The surface this nanobody covers is a largely hydrophobic helical face bordered by loops and short stretches of strand. It belongs to ID483 (AF322013), a putative protein from Bradyrhizobium japonicum.

Target sequence: MPKKAVKLPNGAVWASQKDAEAHFREIRDKFPPRNKIGPGPEFEDLLALLTLYDINWPAEESKIGSGVSYFETRINRTNGGRTIGFWVVRSDGTSLDFSFIKAIAWASRQS

Starting nanobody, a 113-residue VHH: DVQLVESGGGLVQPGGSLRLSCAASESISSWPFMAWYRQGPGEQRELVAVISKRGNTIYADSVKGRFTISRDNAKNMVYLLMSNLRPEDTAVYYCNRIAIIPWGQGTQVTVSS

The predicted pose of the binder on its target:
Amino acid sequence: MPKKAVKLPNGAVWASQKDAEAHFREIRDKFPPRNKIGPGPEFEDLLALLTLYDINWPAEESKIGSGVSYFETRINRTNGGRTIGFWVVRSDGTSLDFSFIKAIAWASRQS
Amino acid sequence: DVQLVESGGGLVQPGGSLRLSCAASESISSWPFMAWYRQGPGEQRELVAVISKRGNTIYADSVKGRFTISRDNAKNMVYLLMSNLRPEDTAVYYCNRIAIIPWGQGTQVTVSS
């Protein structure tokens, strides 16, 4: 079966989910925990991905919520391990994690 | 201070059409996204349509096929063409760049027979 391309509303395109995942992994590695991902190309890619993922969720469950201020990475400490994940910081100061893997899978199904 | 002024709302019968306008006080050409949100009675503000600076669009499923977002960067305008309106589209409509700037007053759309 042909691989499904991943297309984002900002014009970014990857031939496969694996390629898109590699791109967002590079962003995660470029911005270690406690570094803000503010305006710029990485911010635009994250915002495009999150917007596509979020638009059909109920408003109460929205990751965008009141609006996006910036993104960052954080260390998640769970049962014997640690992971680094993306977090969105909203305009009202609240924050939530989101999975770029799940968001990319969703984006692939929308193309 | 960036200001957004929404207009074009009104009372319309079910099945009718309206075109909303959003005037920005500064150039929008560099903004990656512009969006329309709506807030119905007793509800939270929800995202309904998004347009990128390249013109790519996304719609909430509830409005897909009925609403069209567009932008005119030369005029600093964003539009929402709403067709085949339903009573559940009744809301105050707002434009924003996904809430990075202050909200405007919005424009009321009422769909009623």

The structures are computed, and every effect reported here comes from rating a predicted interface, with nothing measured. Numbering is sequential along each chain and follows no antibody scheme.

At the start, the binder's Pro32 and Phe33 (CDR1) rest on the helical face, Ser52, Asn56 and Ile58 (CDR2) meet the target's Pro9, and Ile98 (CDR3) lies against the target's Thr51 and Ile64. Each variant is built on and compared with the best design so far, called the working design.

S52E/R54Y, both in CDR2, is predicted to weaken binding. The binder's Ser52 donates a hydrogen bond to the backbone of the target's Pro9, while Arg54 only grazes the target's Asn10 and Gly11. The variant cannot be placed reliably on the target. Glutamate would not normally donate that bond, but either substitution could be responsible, and neither is kept.

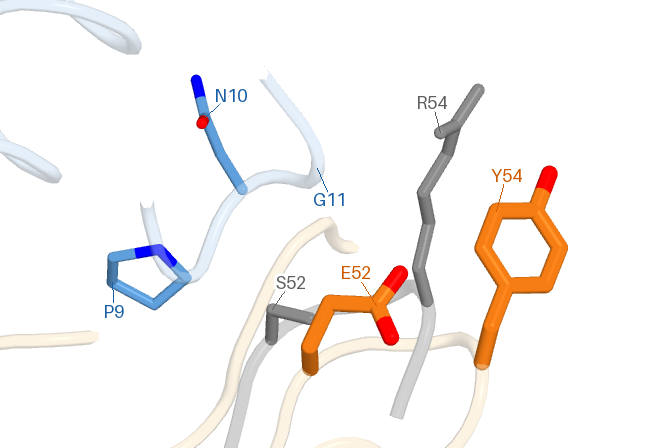
S52E/R54Y near the target's Pro9, Asn10 and Gly11, with old side chains in gray, new ones in orange and target residues in blue. Each close-up shows one of several predicted models, with close polar atoms joined by dashes; the description keeps to bonds found in a majority of the models.

After I100A in CDR3, the binder is expected to gain affinity over the working design. Ile100 only brushes the target's Val68, whereas Ala100 forms a backbone-to-backbone hydrogen bond with it and sits against the target's Ser69 and Ser91. Removing the branched side chain may let the two main chains approach more easily. Ala100 is carried forward.

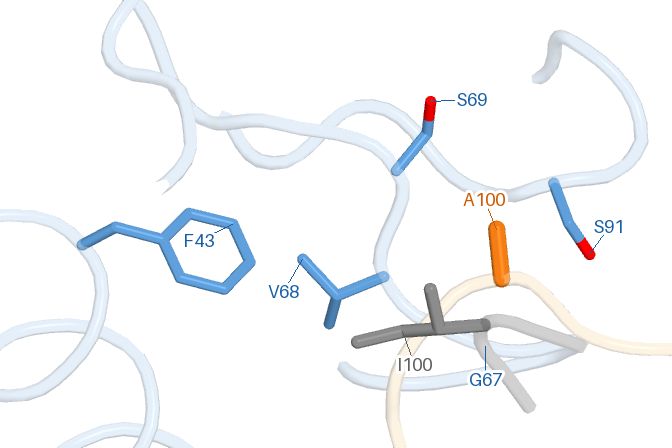
I100A with the target's Gly67, Val68, Ser69 and Ser91.

F33V in CDR1: a much worse binder, by prediction. The Phe33 ring spans the target's Pro9, Asn10, Leu47 and Ala48, and with valine no dependable binding pose emerges. Valine is hydrophobic too, but it is short and branches next to the backbone, so it probably cannot reach this patch. Phe33 stays.

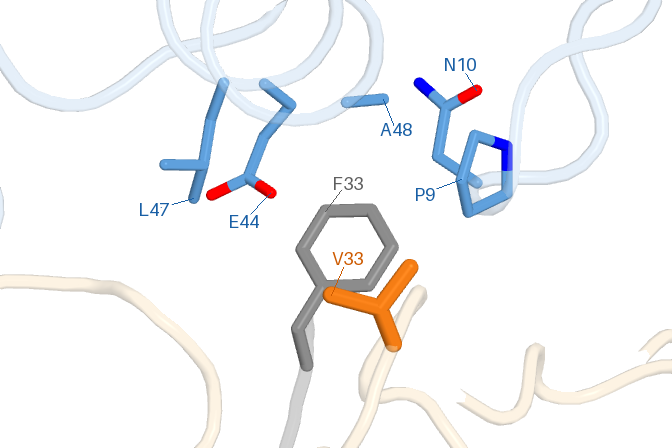
F33V beside the target's Pro9, Asn10, Leu47 and Ala48.

F33Y is modelled as weakening binding. Tyrosine touches the same target residues as phenylalanine, although the binder's framework Asp61 no longer packs against the target's Asn56. The local contacts do not explain the drop; the added hydroxyl may be costly to bury or may nudge the pose. The substitution is dropped.

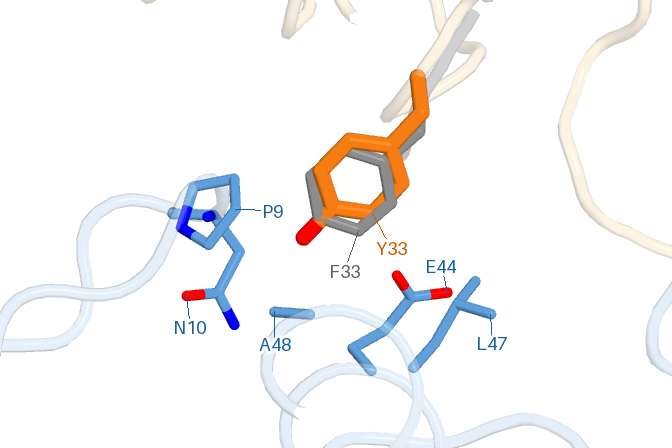
F33Y against the target's Pro9, Asn10, Leu47 and Ala48.

After F33S/S52E, the binder is predicted to lose a great deal of affinity, and its placement becomes uncertain. The pair removes both the ring covering the target's Leu47 and Ala48 and the hydroxyl bonded to the target's Pro9 backbone. Either loss could matter, and their shares cannot be separated. The working design is unchanged.

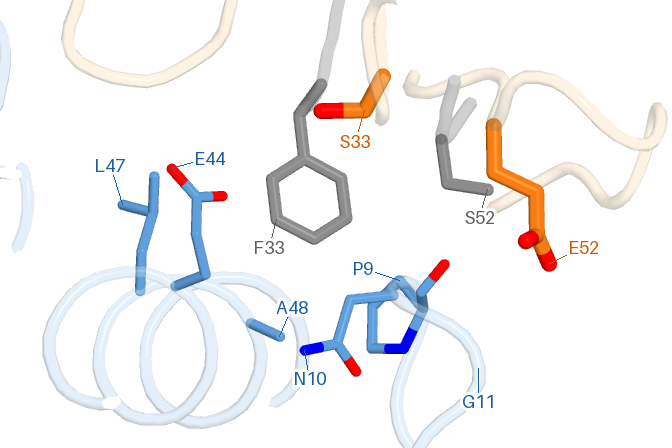
F33S/S52E with the target's Pro9, Asn10, Gly11, Leu47 and Ala48.

I98H in CDR3: a worse binder in the model. In the working design, Ile98 contacts the target's Leu47, Thr51 and Ile64 and pairs its backbone with the target's Val68. Histidine still touches Leu47 and Ile64 and hydrogen bonds to Thr51, but the backbone pairing is gone. A new polar bond apparently does not make up for a poorer fit in this greasy site, so Ile98 stays.

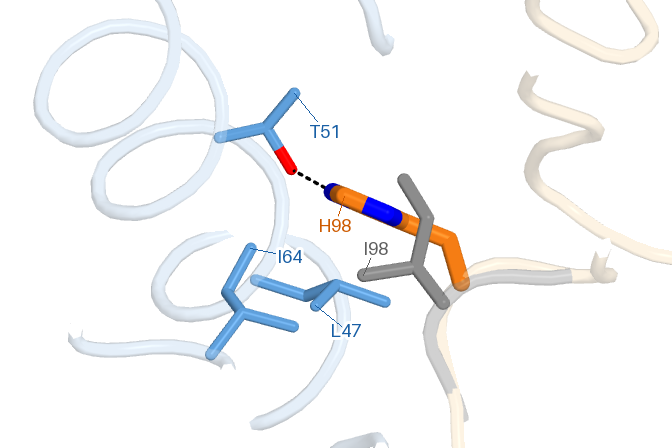
I98H among the target's Leu47, Thr51 and Ile64.

V50H/A100H is predicted to weaken binding severely. The binder's Val50, in CDR2, lies just within reach of the target's Thr51, and Ala100 holds the backbone bond to the target's Val68. With histidine at both positions, the model settles on no trustworthy pose. Crowding or burial of a polar ring is plausible, but it cannot be pinned on either site. Both are discarded.

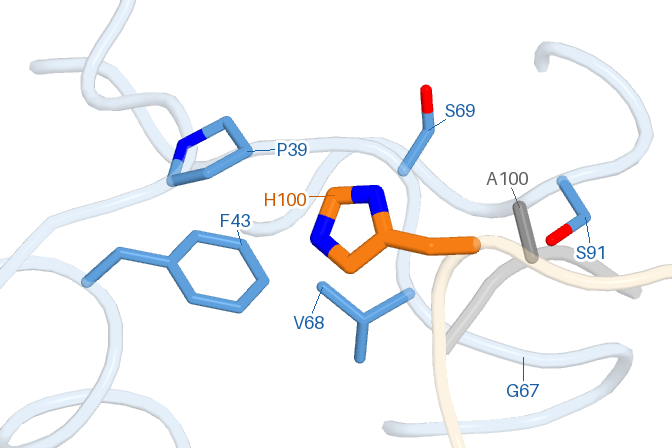
A100H near the target's Gly67, Val68, Ser69 and Ser91.

After F33L/A99V, the binder shows a computed gain in affinity. Leu33 gives up the ring's contacts with the target's Pro9, Asn10 and Ala48, keeps Leu47 and adds Thr51. In CDR3, Ala99 only skims the target's Gly67 and Val68, whereas Val99 presses against its Phe43 and Leu47. The binder's Ala100 also picks up the target's Gly67.

Both new side chains are aliphatic and meet around the target's Leu47, which suggests better coverage of the helical face. The credit belongs to the pair, and both enter the working design.

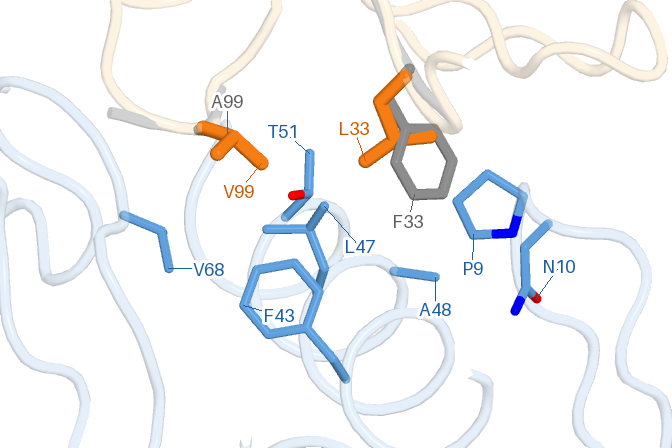
F33L/A99V with the target's Phe43, Leu47, Ala48 and Thr51.

L33G: a far worse binder, as predicted. Glycine leaves no side chain to cover the target's Leu47 and Thr51, and it may also loosen CDR1. No convincing complex is found, consistent with position 33 acting as a hydrophobic anchor. Leu33 is retained.

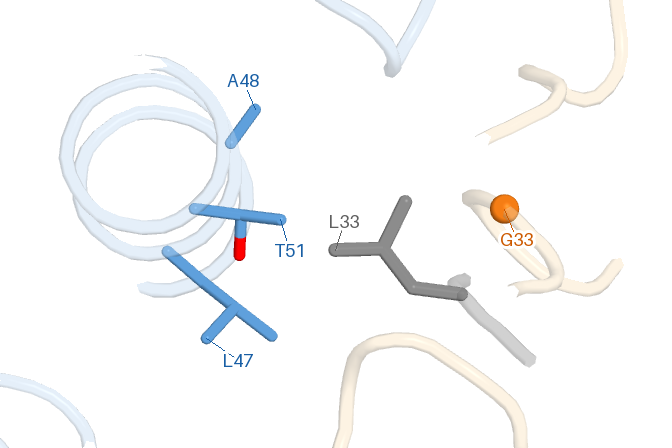
L33G opposite the target's Leu47, Ala48 and Thr51.

I98W is expected to weaken binding sharply. Ile98 fits against the target's Thr51 and Ile64 while its backbone bonds to the target's Val68, and the tryptophan variant has no reliable pose. The indole is probably too bulky to allow that arrangement. Taken with histidine, this suggests that shape matters here as well as hydrophobicity. Ile98 stays.

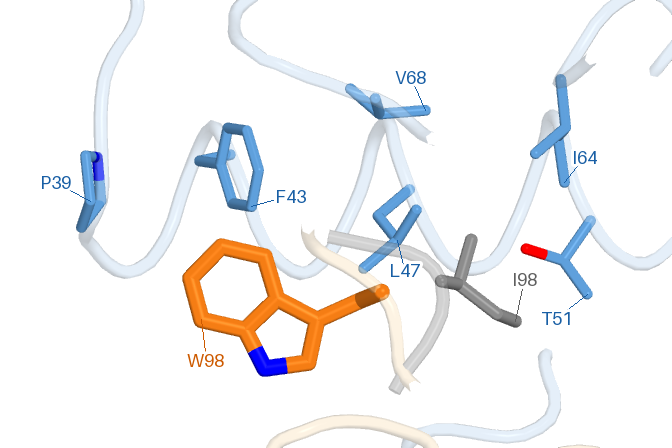
I98W with the target's Phe43, Leu47, Thr51, Ile64 and Val68.

After A100W, the binder's predicted affinity is about level with the working design. Trp100 keeps the backbone bond to the target's Val68 and the contact with its Ser91, losing only Gly67. Smallness alone therefore does not explain alanine's earlier advantage over isoleucine. The main-chain bond seems to be what counts, and both alanine and tryptophan, unbranched at the beta carbon, allow it. With nothing gained, Ala100 remains.

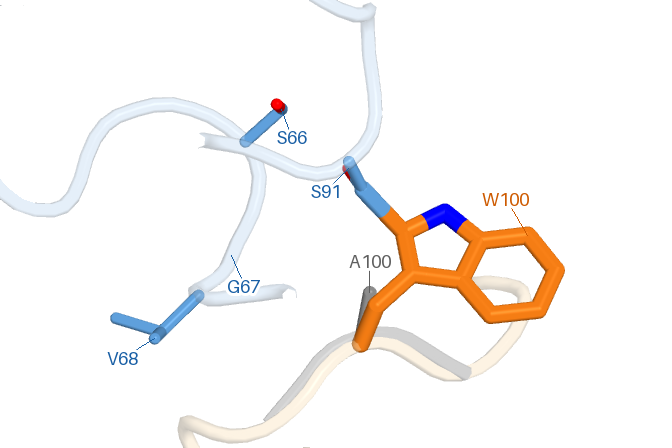
A100W beside the target's Gly67, Val68 and Ser91.

L33Y: a much poorer binder in the prediction. Tyrosine keeps the target's Leu47, reaches its Pro9 and Ala48 and hydrogen bonds to its Asn10 backbone, but leaves Thr51. The wider set of contacts does not account for so large a loss. Possibly the rigid, polar-tipped ring seats less well on the helix than leucine does. It is not kept.

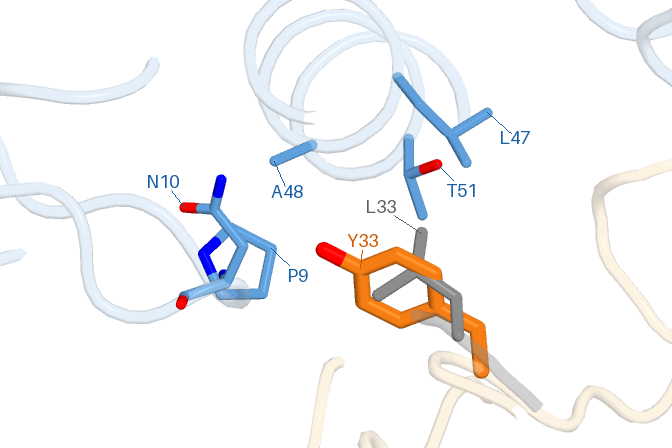
L33Y with the target's Pro9, Asn10, Leu47, Ala48 and Thr51.

I58L/I98T is computed to weaken binding. In CDR2, Leu58 keeps the target's Pro9, Leu52 and Ile55 but loses Thr51. Thr98 preserves the backbone bond to the target's Val68 without isoleucine's packing on Thr51 and Ile64.

Elsewhere, the binder's Leu33 gains contact with the target's Pro9, but the binder's Asn56 lets go of that proline, and its Asp61 loses a hydrogen bond to the target's Asn56. Thinner packing around Thr51 may shift the whole interface, though neither substitution is isolated. Both isoleucines stay.

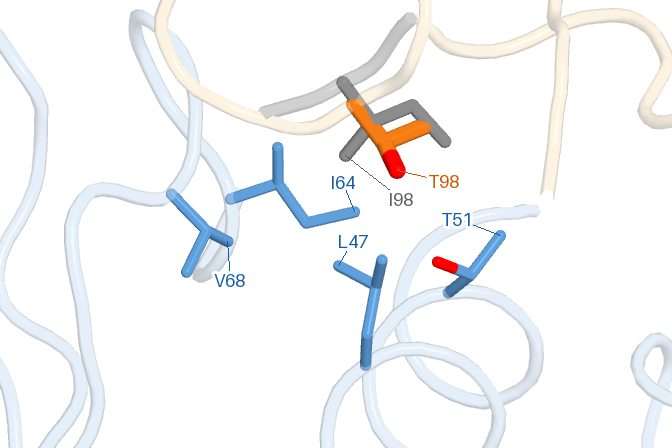
I98T near the target's Leu47, Thr51, Ile64 and Val68.

After L33Y/V99W, the binder is expected to show a large loss in affinity. Tyr33 again trades the target's Thr51 for its Pro9, Asn10 and Ala48, while Trp99 keeps the target's Phe43 and exchanges Leu47 for Val68. The binder's Asn56 and Asp61 each lose a hydrogen bond, and Ala100 leaves the target's Gly67. L33Y alone already gives a large predicted loss, so this says little about tryptophan at 99. Neither is adopted.

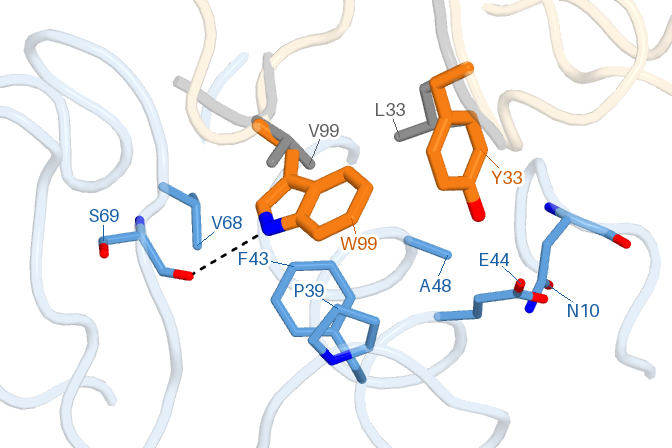
L33Y/V99W with the target's Asn10, Phe43, Ala48 and Val68.

I101G in CDR3: a better binder, according to the model. Neither residue makes a lasting contact with the target, but neighbouring Ala100 shifts from the target's Gly67 to its Ser69. The effect is presumably indirect, with glycine's backbone freedom perhaps helping the loop settle against the target. Gly101 joins the working design.

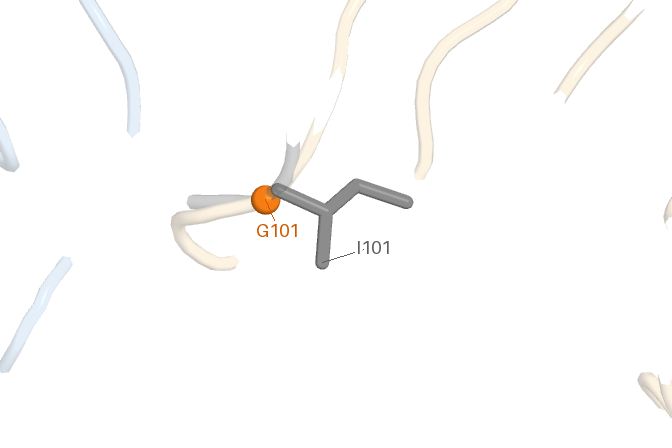
I101G, with no target residue close enough to be drawn.

L33I is predicted to weaken binding. Isoleucine holds on to the target's Leu47 but misses Thr51, and the binder's Val50 and Ile58 lose that threonine too. Since the two side chains are isomers, shape is the likely cause: like valine, isoleucine branches at the beta carbon, which may seat CDR1 differently. Leu33 stays.

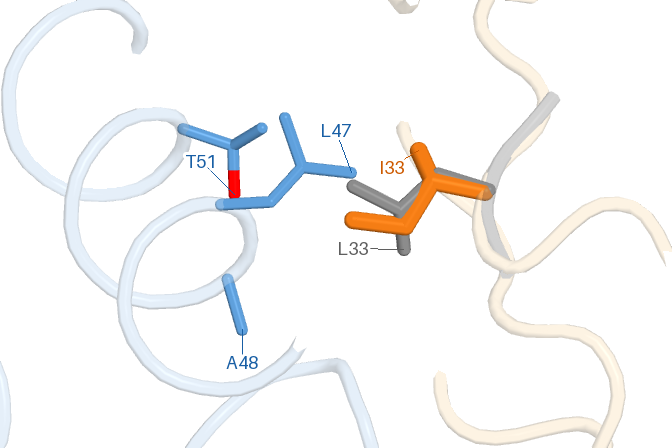
L33I against the target's Leu47, Ala48 and Thr51.

After R54S, the binder is expected to gain affinity over the working design. Arg54 only grazes the target's Asn10 and Gly11, and serine is similarly marginal beside Pro9 and Asn10, but the binder's Pro32 now reaches the target's Leu47. Shedding a long, charged side chain that does little at the rim may let the neighbouring loops sit closer. Ser54 is kept.

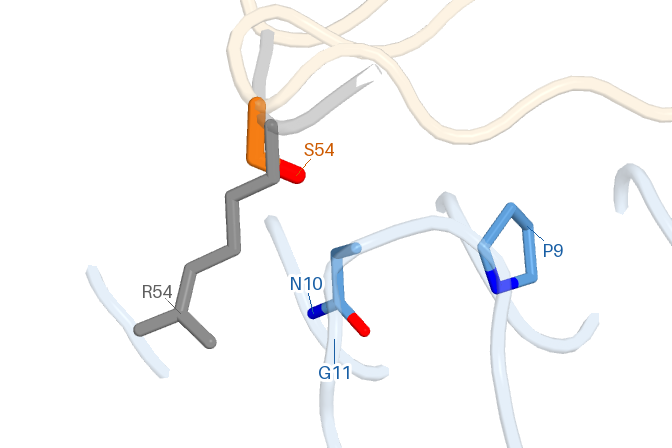
R54S near the target's Pro9, Asn10 and Gly11.

The best design overall carries F33L/R54S/A99V/I100A/I101G. It is predicted to bind far better than the starting nanobody, and its interface is modelled with confidence.

Final sequence: DVQLVESGGGLVQPGGSLRLSCAASESISSWPLMAWYRQGPGEQRELVAVISKSGNTIYADSVKGRFTISRDNAKNMVYLLMSNLRPEDTAVYYCNRIVAGPWGQGTQVTVSS

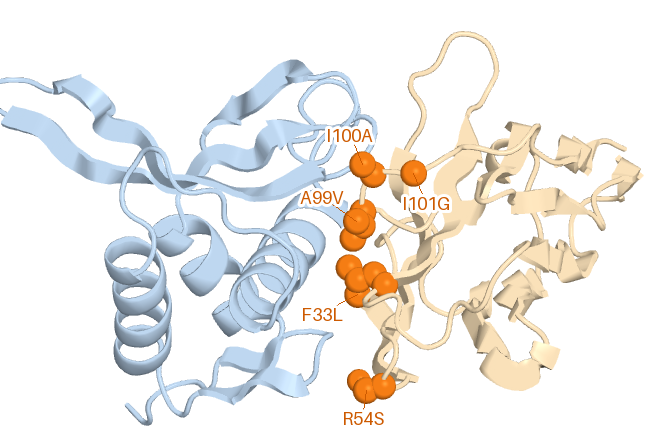
The whole final complex, with the target in pale blue, the binder in pale orange and the side chains that differ from the start as orange spheres.

The predictions favor well-fitted aliphatic side chains over the target's Phe43, Leu47, Thr51, Ile55 and Ile64. On the binder, that means leucine at 33 together with valine at 99, and isoleucine at 58 and 98. They also favor backbone pairing of binder positions 98 and 100 with the target's Val68, with alanine sufficient at 100 and a flexible glycine at 101.

Around that core, the favored design has a small serine at 54 and keeps Ser52 and Asn56 bonded to the target's Pro9 backbone. Its Lys53 forms a salt bridge with the target's Glu44, while framework Asp61 and Trp103 hydrogen bond to the target's Asn56 and Ser66, respectively. None of these polar contacts is tested on its own.

The predictions argue against tiny or beta-branched residues or tyrosine at binder position 33, and against histidine or tryptophan at 98. Glutamate at 52 and histidine at 50 or 100 are suspect, though seen only in pairs. On this surface, an extra hydrogen bond or a bigger ring is not expected to compensate for disturbing the fit on the helix.